# A nanobody against ferrous iron transport protein A

The target, bacterial ferrous iron transport protein A: MVIENKDLKSDSKPRTVAEMGCGECATICKLSGEHLGQNSPCIKLLELGFTPGQLVTIIAKSPFQDPVAVCVRGTVIALRKQEAECIQV

The starting nanobody: EVQLLESGGGLVQPGGSLRLSCAASGRTSSIGIMGWFRQAPGKGREFVATIYWSDGSTYYGDSVKGRFTISRDNSKNTAYLQMNSLRAEDTAVYYCAAEALRKIPGGYYPLGSYWGQGTQVTVSS

Co-folded model of the target and the binder:
Amino acid sequence: MVIENKDLKSDSKPRTVAEMGCGECATICKLSGEHLGQNSPCIKLLELGFTPGQLVTIIAKSPFQDPVAVCVRGTVIALRKQEAECIQV
Amino acid sequence: EVQLLESGGGLVQPGGSLRLSCAASGRTSSIGIMGWFRQAPGKGREFVATIYWSDGSTYYGDSVKGRFTISRDNSKNTAYLQMNSLRAEDTAVYYCAAEALRKIPGGYYPLGSYWGQGTQVTVSS
């Protein structure tokens, strides 16, 4: 099953890894760091394996919604909320 | 394990102030986040405030931003919530929560959370 990768989702704000619940899996659409300006972690995230088309699964999530641990490419990687907000799904 | 003990709740008039404390004891060395949630009667648990041990950064729920301040005393493993300009809508049971963390690639893995028994805050109208 291939999920269509469009910039236009439903609402005025694209869904990101930050909104995903524990155990949820989704396909990465793109990375965008505009909400962080020049401090964007997008290059770091790409190097860690968060690339368009890649599956990402939420492994553990703090009740404070930060941090979150995700599985990507078979590796568990921790994300802060601001980093997770850069990964559109 | 980790035990959390809240104190400082009580009855206060609108516009008044209270200071809550949450003391952590037990195996506290892995605790990397402390904070507060609240639950009013008939409502779900609402995020109030959090503080990170690693860098001291703080975050607030929209309904309390500007009125509440979270702080910590690392030597006592204690978080404090200063609540100012209290309103009737702030009436709730306030729960301290803590998250144990472990270092992994990219940051910290949330190992599990601990919760206090809750302390009642009542703002009388």
């Amino acid at each position: 099953m291939v999920i269509e990768n469009k910039d236009l989702k439903s609402d005025s704000k694209p869904r990101t890894v930050a909104e995903m619940g524990c155990g949820e899996c989704a396909t990465i659409c793109k990375l965008s760091g505009e909400h962080l300006g020049q401090n964007s972690p997008c290059i770091k995230l790409l190097e860690l394996g968060f690339t368009p088309g890649q599956l990402v699964t939420i492994i553990a999530k703090s009740p404070f919604q930060d941090p979150v641990a995700v599985c990507v490419r078979g590796t568990v990687i921790a994300l802060r909320k601001q980093e997770a907000e850069c990964i559109q799904v | 394990e980790v035990q959390l003990l809240e104190s400082g709740g009580g009855l206060v008039q609108p516009g008044g102030s209270l200071r809550l404390s949450c003391a952590a004891s037990g195996r506290t060395s892995s605790i990397g986040i402390m904070g507060w949630f609240r639950q009013a009667p008939g409502k779900g648990r609402e995020f109030v405030a959090t503080i990170y041990w690693s860098d001291g950064s703080t975050y607030y729920g929209d309904s309390v931003k500007g009125r509440f301040t979270i702080s910590r005393d690392n030597s006592k493993n204690t978080a404090y919530l200063q609540m100012n300009s209290l309103r009737a809508e702030d009436t709730a049971v306030y729960y301290c929560a803590a998250e144990a963390l472990r270092k992994i690639p990219g940051g910290y893995y949330p190992l599990g959370s601990y919760w206090g028994q809750g302390t009642q805050v009542t703002v009388s109208s």

The site combined a target loop, Ser62 to Pro67, with neighboring strands. In the starting model, the nanobody surrounded the loop's Phe64, laid CDR3 across the strands and reached Asp66 and Arg80 with CDR2. Numbering is sequential along each chain, not an antibody scheme.

None of these nanobodies was made or assayed; all structures and outcomes were computed. Each mutant was compared with the parent sequence, the best design up to that point.

## CDR3 and the target's strands

The first mutant changed both Ile104 and Pro110 to Leu. Ile104 had lain against the target's Val76, Ile77 and Ala78, and Pro110 against its Ala60, Lys61, Ser62 and Pro67. The pair was predicted to impair binding severely. No reliable pose emerged, and either substitution could have been responsible.

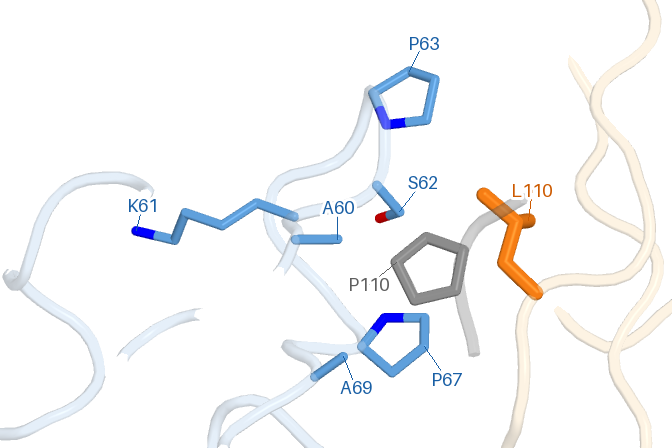
Pro110 to Leu near the target's Ala60, Ser62 and Pro67, with the old side chain gray, the new one orange and target residues blue. These views use one predicted model apiece and draw its polar contacts as dashes; the discussion ignores those that don't recur across predictions.

Next came Pro105 to Val, at a residue hydrogen-bonded, backbone to backbone, with the target's Ala78. This mutant was predicted to bind far more tightly and became the parent sequence. Valine kept the bond and added contact with the target's Ile77, while the binder's Asp55 gained a salt bridge to the target's Arg80. A branched, strand-favoring residue probably suited this hydrophobic edge.

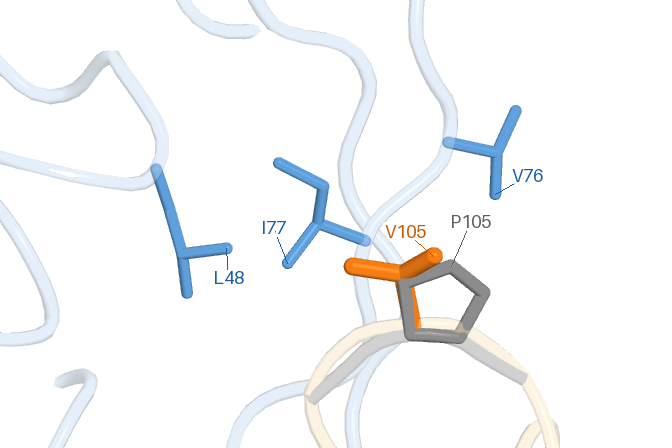
Pro105 to Val beside the target's Leu48, Val76 and Ile77.

Gly106 to Asp replaced a residue that only grazed the target's Lys44, Ile77, Ala78 and Glu83. The modelled interface deteriorated sharply. Without a trustworthy pose, the cause in this sequence remained unclear.

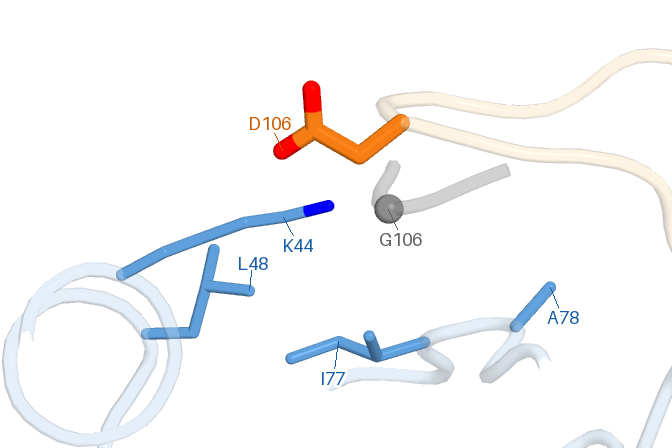
Gly106 to Asp near the target's Lys44, Ile77 and Ala78.

Val105 to Met was paired with Tyr108 to Met. The valine had held the target's Ile77 and Ala78, while the tyrosine brushed its Pro67 and Ala78. Much weaker binding was predicted. Met105 kept valine's contacts and reached the target's Leu48, and Met108 stayed peripheral. The Asp55 salt bridge disappeared, but neither substitution could be singled out.

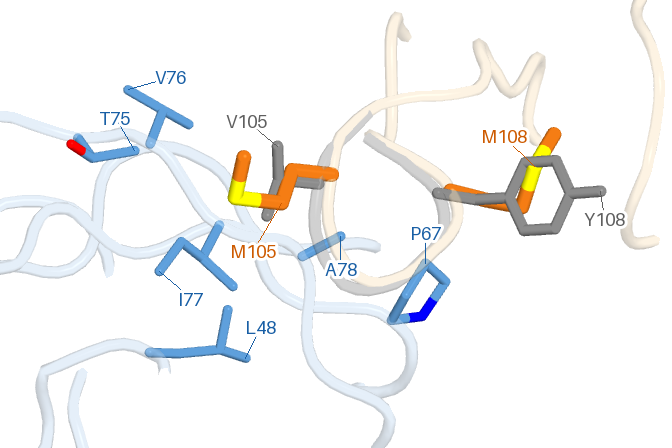
Val105 to Met and Tyr108 to Met, with the target's Leu48, Pro67, Ile77 and Ala78.

## CDR2 and CDR3 around the target's Pro67 and Ala78

Tyr52 to Trp altered a CDR2 residue that, in this parent, rested on the target's Arg80. The substitution was predicted to be beneficial and was carried forward. Tryptophan covered the target's Asp66 and Pro67 as well as Arg80, and its broader ring apparently outweighed the loss of the Asp55 salt bridge.

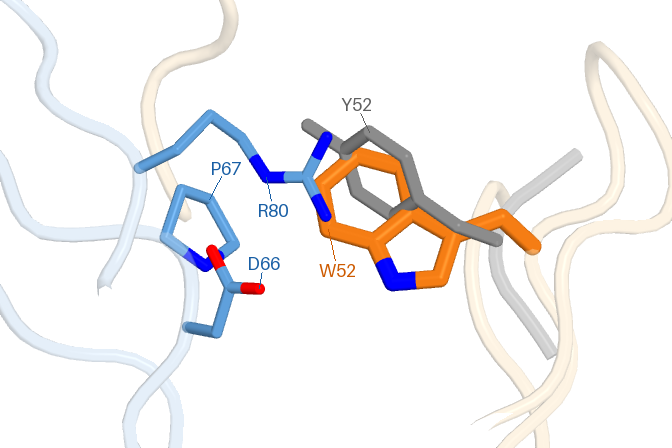
Tyr52 to Trp beside the target's Asp66, Pro67 and Arg80.

Pro110 to Ile revisited the residue nestled against the target's Ala60 to Ser62 and Pro67. It was predicted to destabilize the complex greatly. The pose shifted, leaving isoleucine on the target's Ala78, and although CDR2 gained polar contacts, other CDR3 contacts were lost. Proline's compact ring may have set the loop's shape.

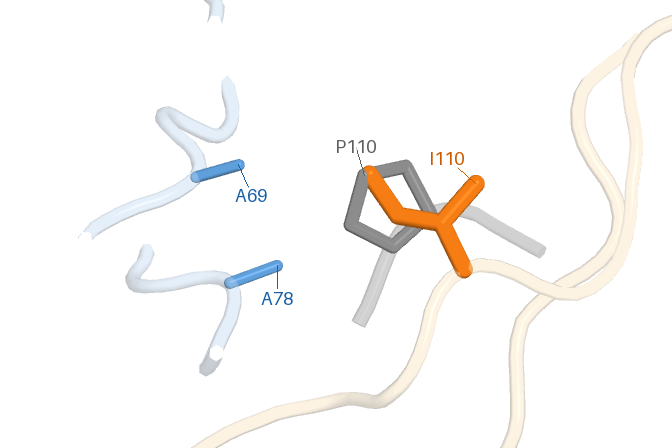
Pro110 to Ile with the target's Ala69 and Ala78, the old binder laid onto the new pose.

Val105 to Met was then tried alone, again replacing the contact with the target's Ile77 and Ala78. This was predicted to be neutral, so valine stayed. Methionine preserved both contacts and added the target's Leu48, to no evident benefit. That suggested Tyr108 to Met had harmed the earlier pair, though the parent had since changed.

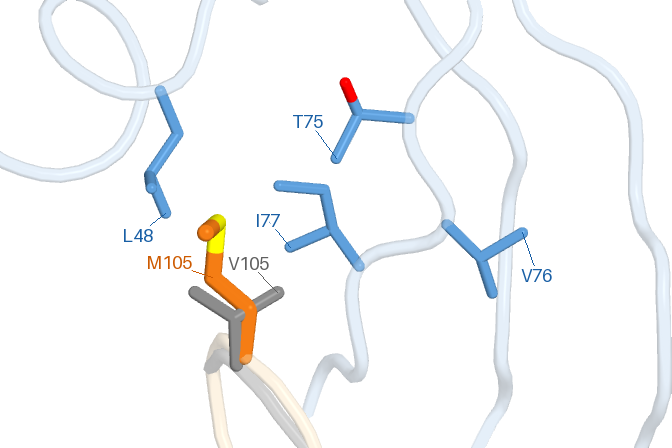
Val105 to Met near the target's Leu48, Val76 and Ile77.

Gly107, in faint contact with the target's Ala78, was changed to Asp. The mutant was predicted to bind far more weakly. Aspartate made a backbone hydrogen bond with Ala78 and met the target's Arg80, but also approached its Glu83. Charge repulsion or lost glycine flexibility could explain the cost.

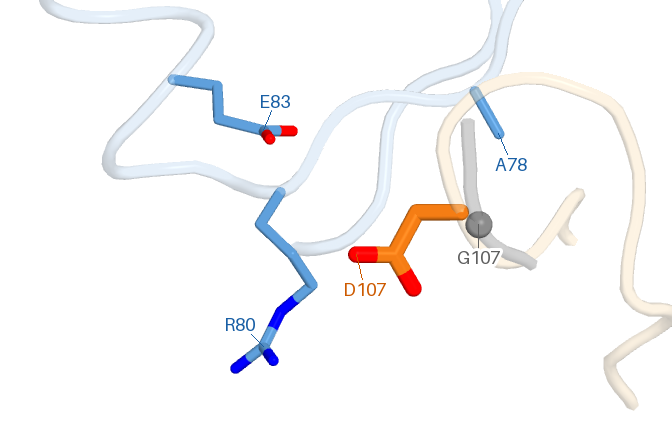
Gly107 to Asp among the target's Ala78, Arg80 and Glu83.

Pro110 to Leu returned by itself, at the position facing the target's Ala60 to Ser62 and Pro67. A large loss of binding was predicted. No credible pose was found, suggesting that this substitution could have sufficed to spoil the first mutant.

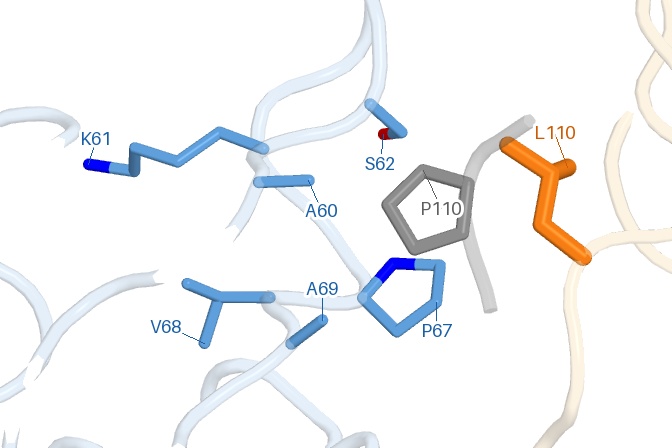
Pro110 to Leu beside the target's Ala60, Lys61, Ser62 and Pro67.

Another mutant combined Tyr108 to Gly with Tyr109 to Lys. Tyr108 had skimmed the target's Pro67 and Ala78, whereas Tyr109 covered its Ile59, Ala60, Ala69 and Val76. Together they were predicted to be highly deleterious. The pose was uncertain. Lysine would be a poor match for that nonpolar patch, but glycine might also have loosened the loop.

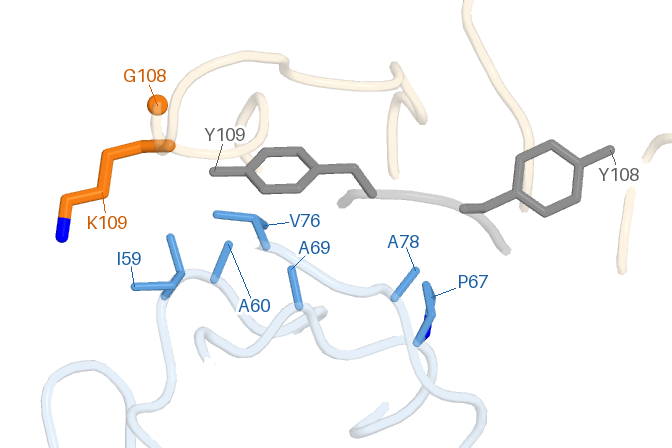
Tyr108 to Gly and Tyr109 to Lys, laid onto the parent's pose near the target's Ile59, Ala69 and Val76.

## CDR2 and the surface from Phe64 to Lys81

Thr50 to Glu arrived together with Gly106 to Asp. Thr50 had touched the target's Phe64, and Gly106 lay loosely near its Ile77 and Ala78. The modelled interface improved, and both substitutions entered the parent sequence.

Glu50 retained Phe64 and hydrogen-bonded to the backbone of the target's Gln65, despite the like charge of nearby Asp66. Asp106 met Ile77 and took over the Ala78 backbone bond from Val105. The binder's Trp52 gained a hydrogen bond to Asp66, and its Asp55 regained Arg80. Asp106 had fared badly before, so its effect probably depended on Glu50, Trp52 or both; neither new substitution could take sole credit.

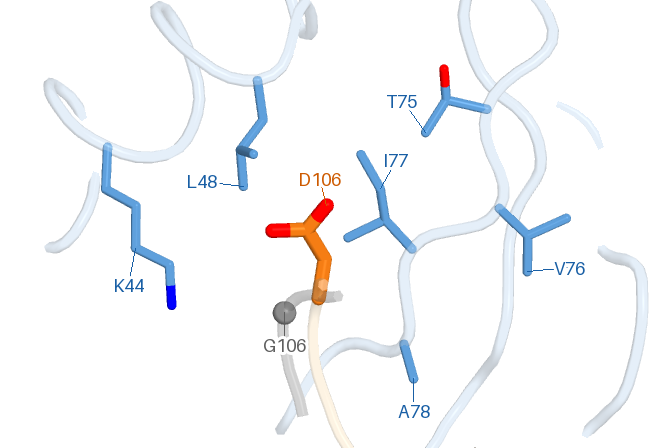
Gly106 to Asp, made alongside Thr50 to Glu, near the target's Val76, Ile77 and Ala78.

Ser57 to Pro was tried with Tyr59 to Arg. The serine had scarcely reached the target's Arg80, while the tyrosine hydrogen-bonded to its Asp66 and leaned on its Lys81. These substitutions were predicted to impair binding greatly. Pro57 made no lasting contact, and Arg59 bonded to the Phe64 backbone but sat near positively charged Lys81. Glu50 and Trp52 lost their hydrogen bonds, perhaps through repulsion or a distorted CDR2.

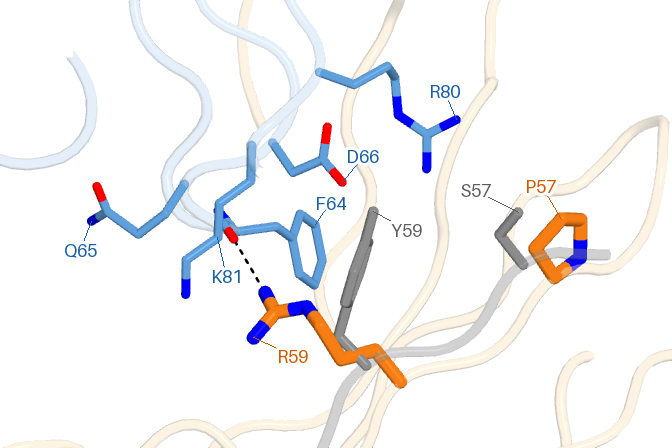
Ser57 to Pro and Tyr59 to Arg, with the target's Phe64, Asp66, Arg80 and Lys81.

Trp52 to Arg replaced the ring spanning the target's Asp66, Pro67 and Arg80. The complex was predicted to be strongly destabilized. Arginine formed a salt bridge with Asp66 but left Pro67 and came close to Arg80, while the binder's Asp55 and Tyr59 lost their bonds. A neutral aromatic seemed better suited between opposite charges.

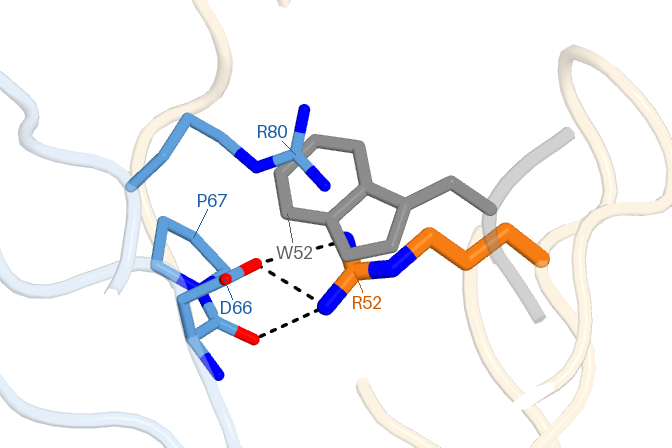
Trp52 to Arg beside the target's Asp66, Pro67 and Arg80.

## The pocket for Phe64 and the adjoining CDR3

Gly35 to Asp and Ala97 to Val changed two small residues by the target's Phe64, which the glycine grazed and the alanine pressed against. The modelled interface deteriorated badly. No dependable pose remained; added bulk, a buried charge or both may have excluded the ring.

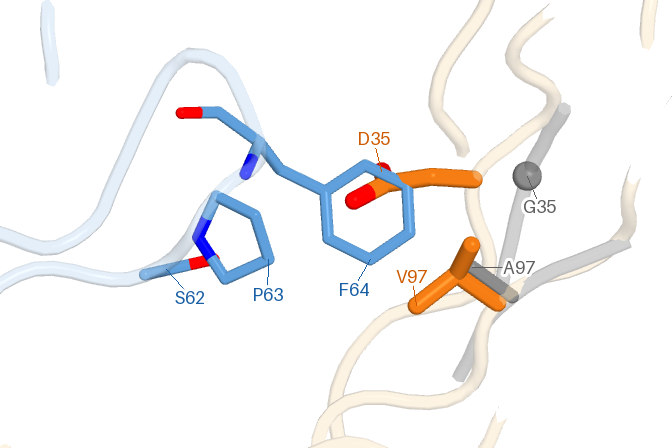
Gly35 to Asp and Ala97 to Val, laid onto the parent's pose around the target's Pro63 and Phe64.

Tyr108, only lightly touching the target's Pro67 and Ala78, was changed to Arg. Binding was predicted to be much weaker. Arginine gained hydrogen bonds to Ala78 and a salt bridge to the target's Glu83, but the binder's Tyr59 and Ile104 lost contacts. Since every mutant lacking Tyr108 fared poorly, its ring may have supported CDR3.

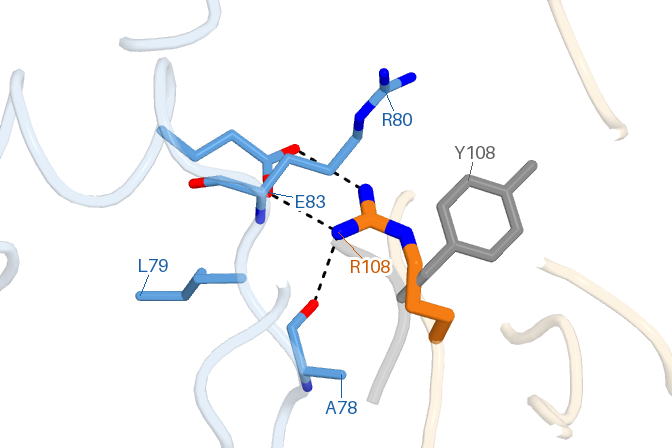
Tyr108 to Arg near the target's Ala78, Arg80 and Glu83, the old binder laid onto the new pose.

Pro110 to Arg put a long, charged side chain at the contact with the target's Ala60 to Ser62 and Pro67. It was predicted to be strongly deleterious. Only the Ser62 contact survived, and the binder's Asp106 lost its hold on Ile77 and Ala78, again suggesting that proline organized the loop.

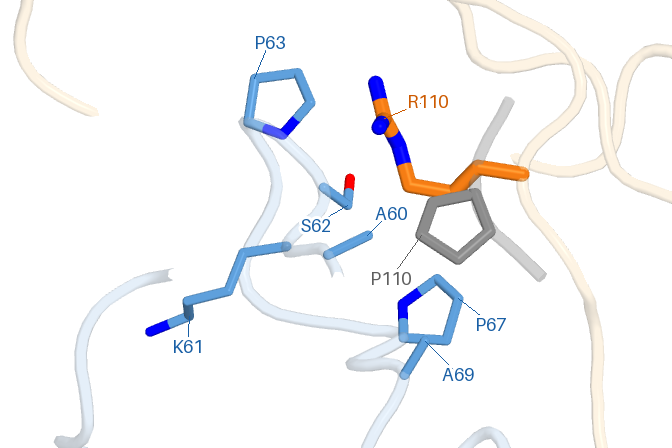
Pro110 to Arg beside the target's Lys61, Ser62 and Pro67.

Ala97 to Ser added a hydroxyl to a residue touching the target's Phe64. Predicted binding was essentially unchanged, and alanine was kept. Serine made the same contact, probably because it was nearly as small.

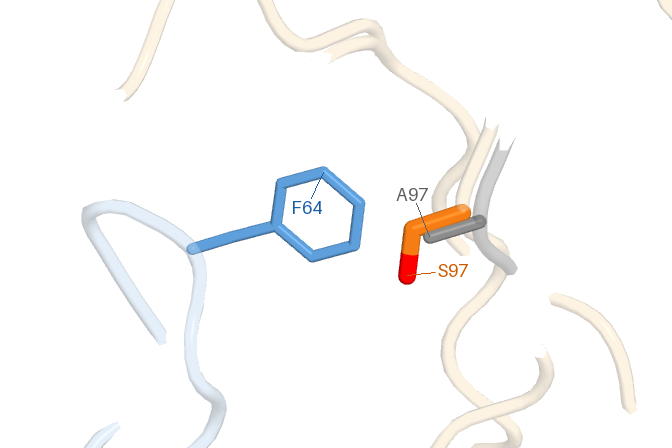
Ala97 to Ser next to the target's Phe64.

## What this target wants

The best design carried Thr50 to Glu, Tyr52 to Trp, Pro105 to Val and Gly106 to Asp. It had a confidently modelled interface and was predicted to bind far more tightly than the starting nanobody.

Its sequence: EVQLLESGGGLVQPGGSLRLSCAASGRTSSIGIMGWFRQAPGKGREFVAEIWWSDGSTYYGDSVKGRFTISRDNSKNTAYLQMNSLRAEDTAVYYCAAEALRKIVDGYYPLGSYWGQGTQVTVSS

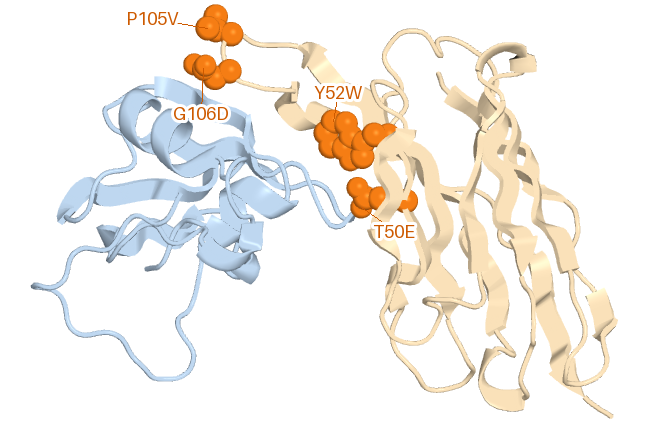
The final complex, with the target pale blue, the binder pale orange and side chains that differ from the start as orange spheres.

The predictions favored enclosing the target's Phe64 with the binder's Ile33, Phe37 and Phe47, plus small residues at 35 and 97. Along the target's strands, they favored Tyr109 on the nonpolar patch, Pro110 beside it, Val or Met at 105, and a backbone hydrogen bond to the target's Ala78. Around the target's Asp66 and Arg80, the preferred arrangement had Trp52, Tyr59 and Asp55, with Glu50 and Asp106 supported only as a pair.

The predictions argued against replacing the binder's Pro110 or Tyr108, crowding the pocket, or placing Asp at 107 or Arg at 52. A new salt bridge did not compensate when the surrounding contacts were lost.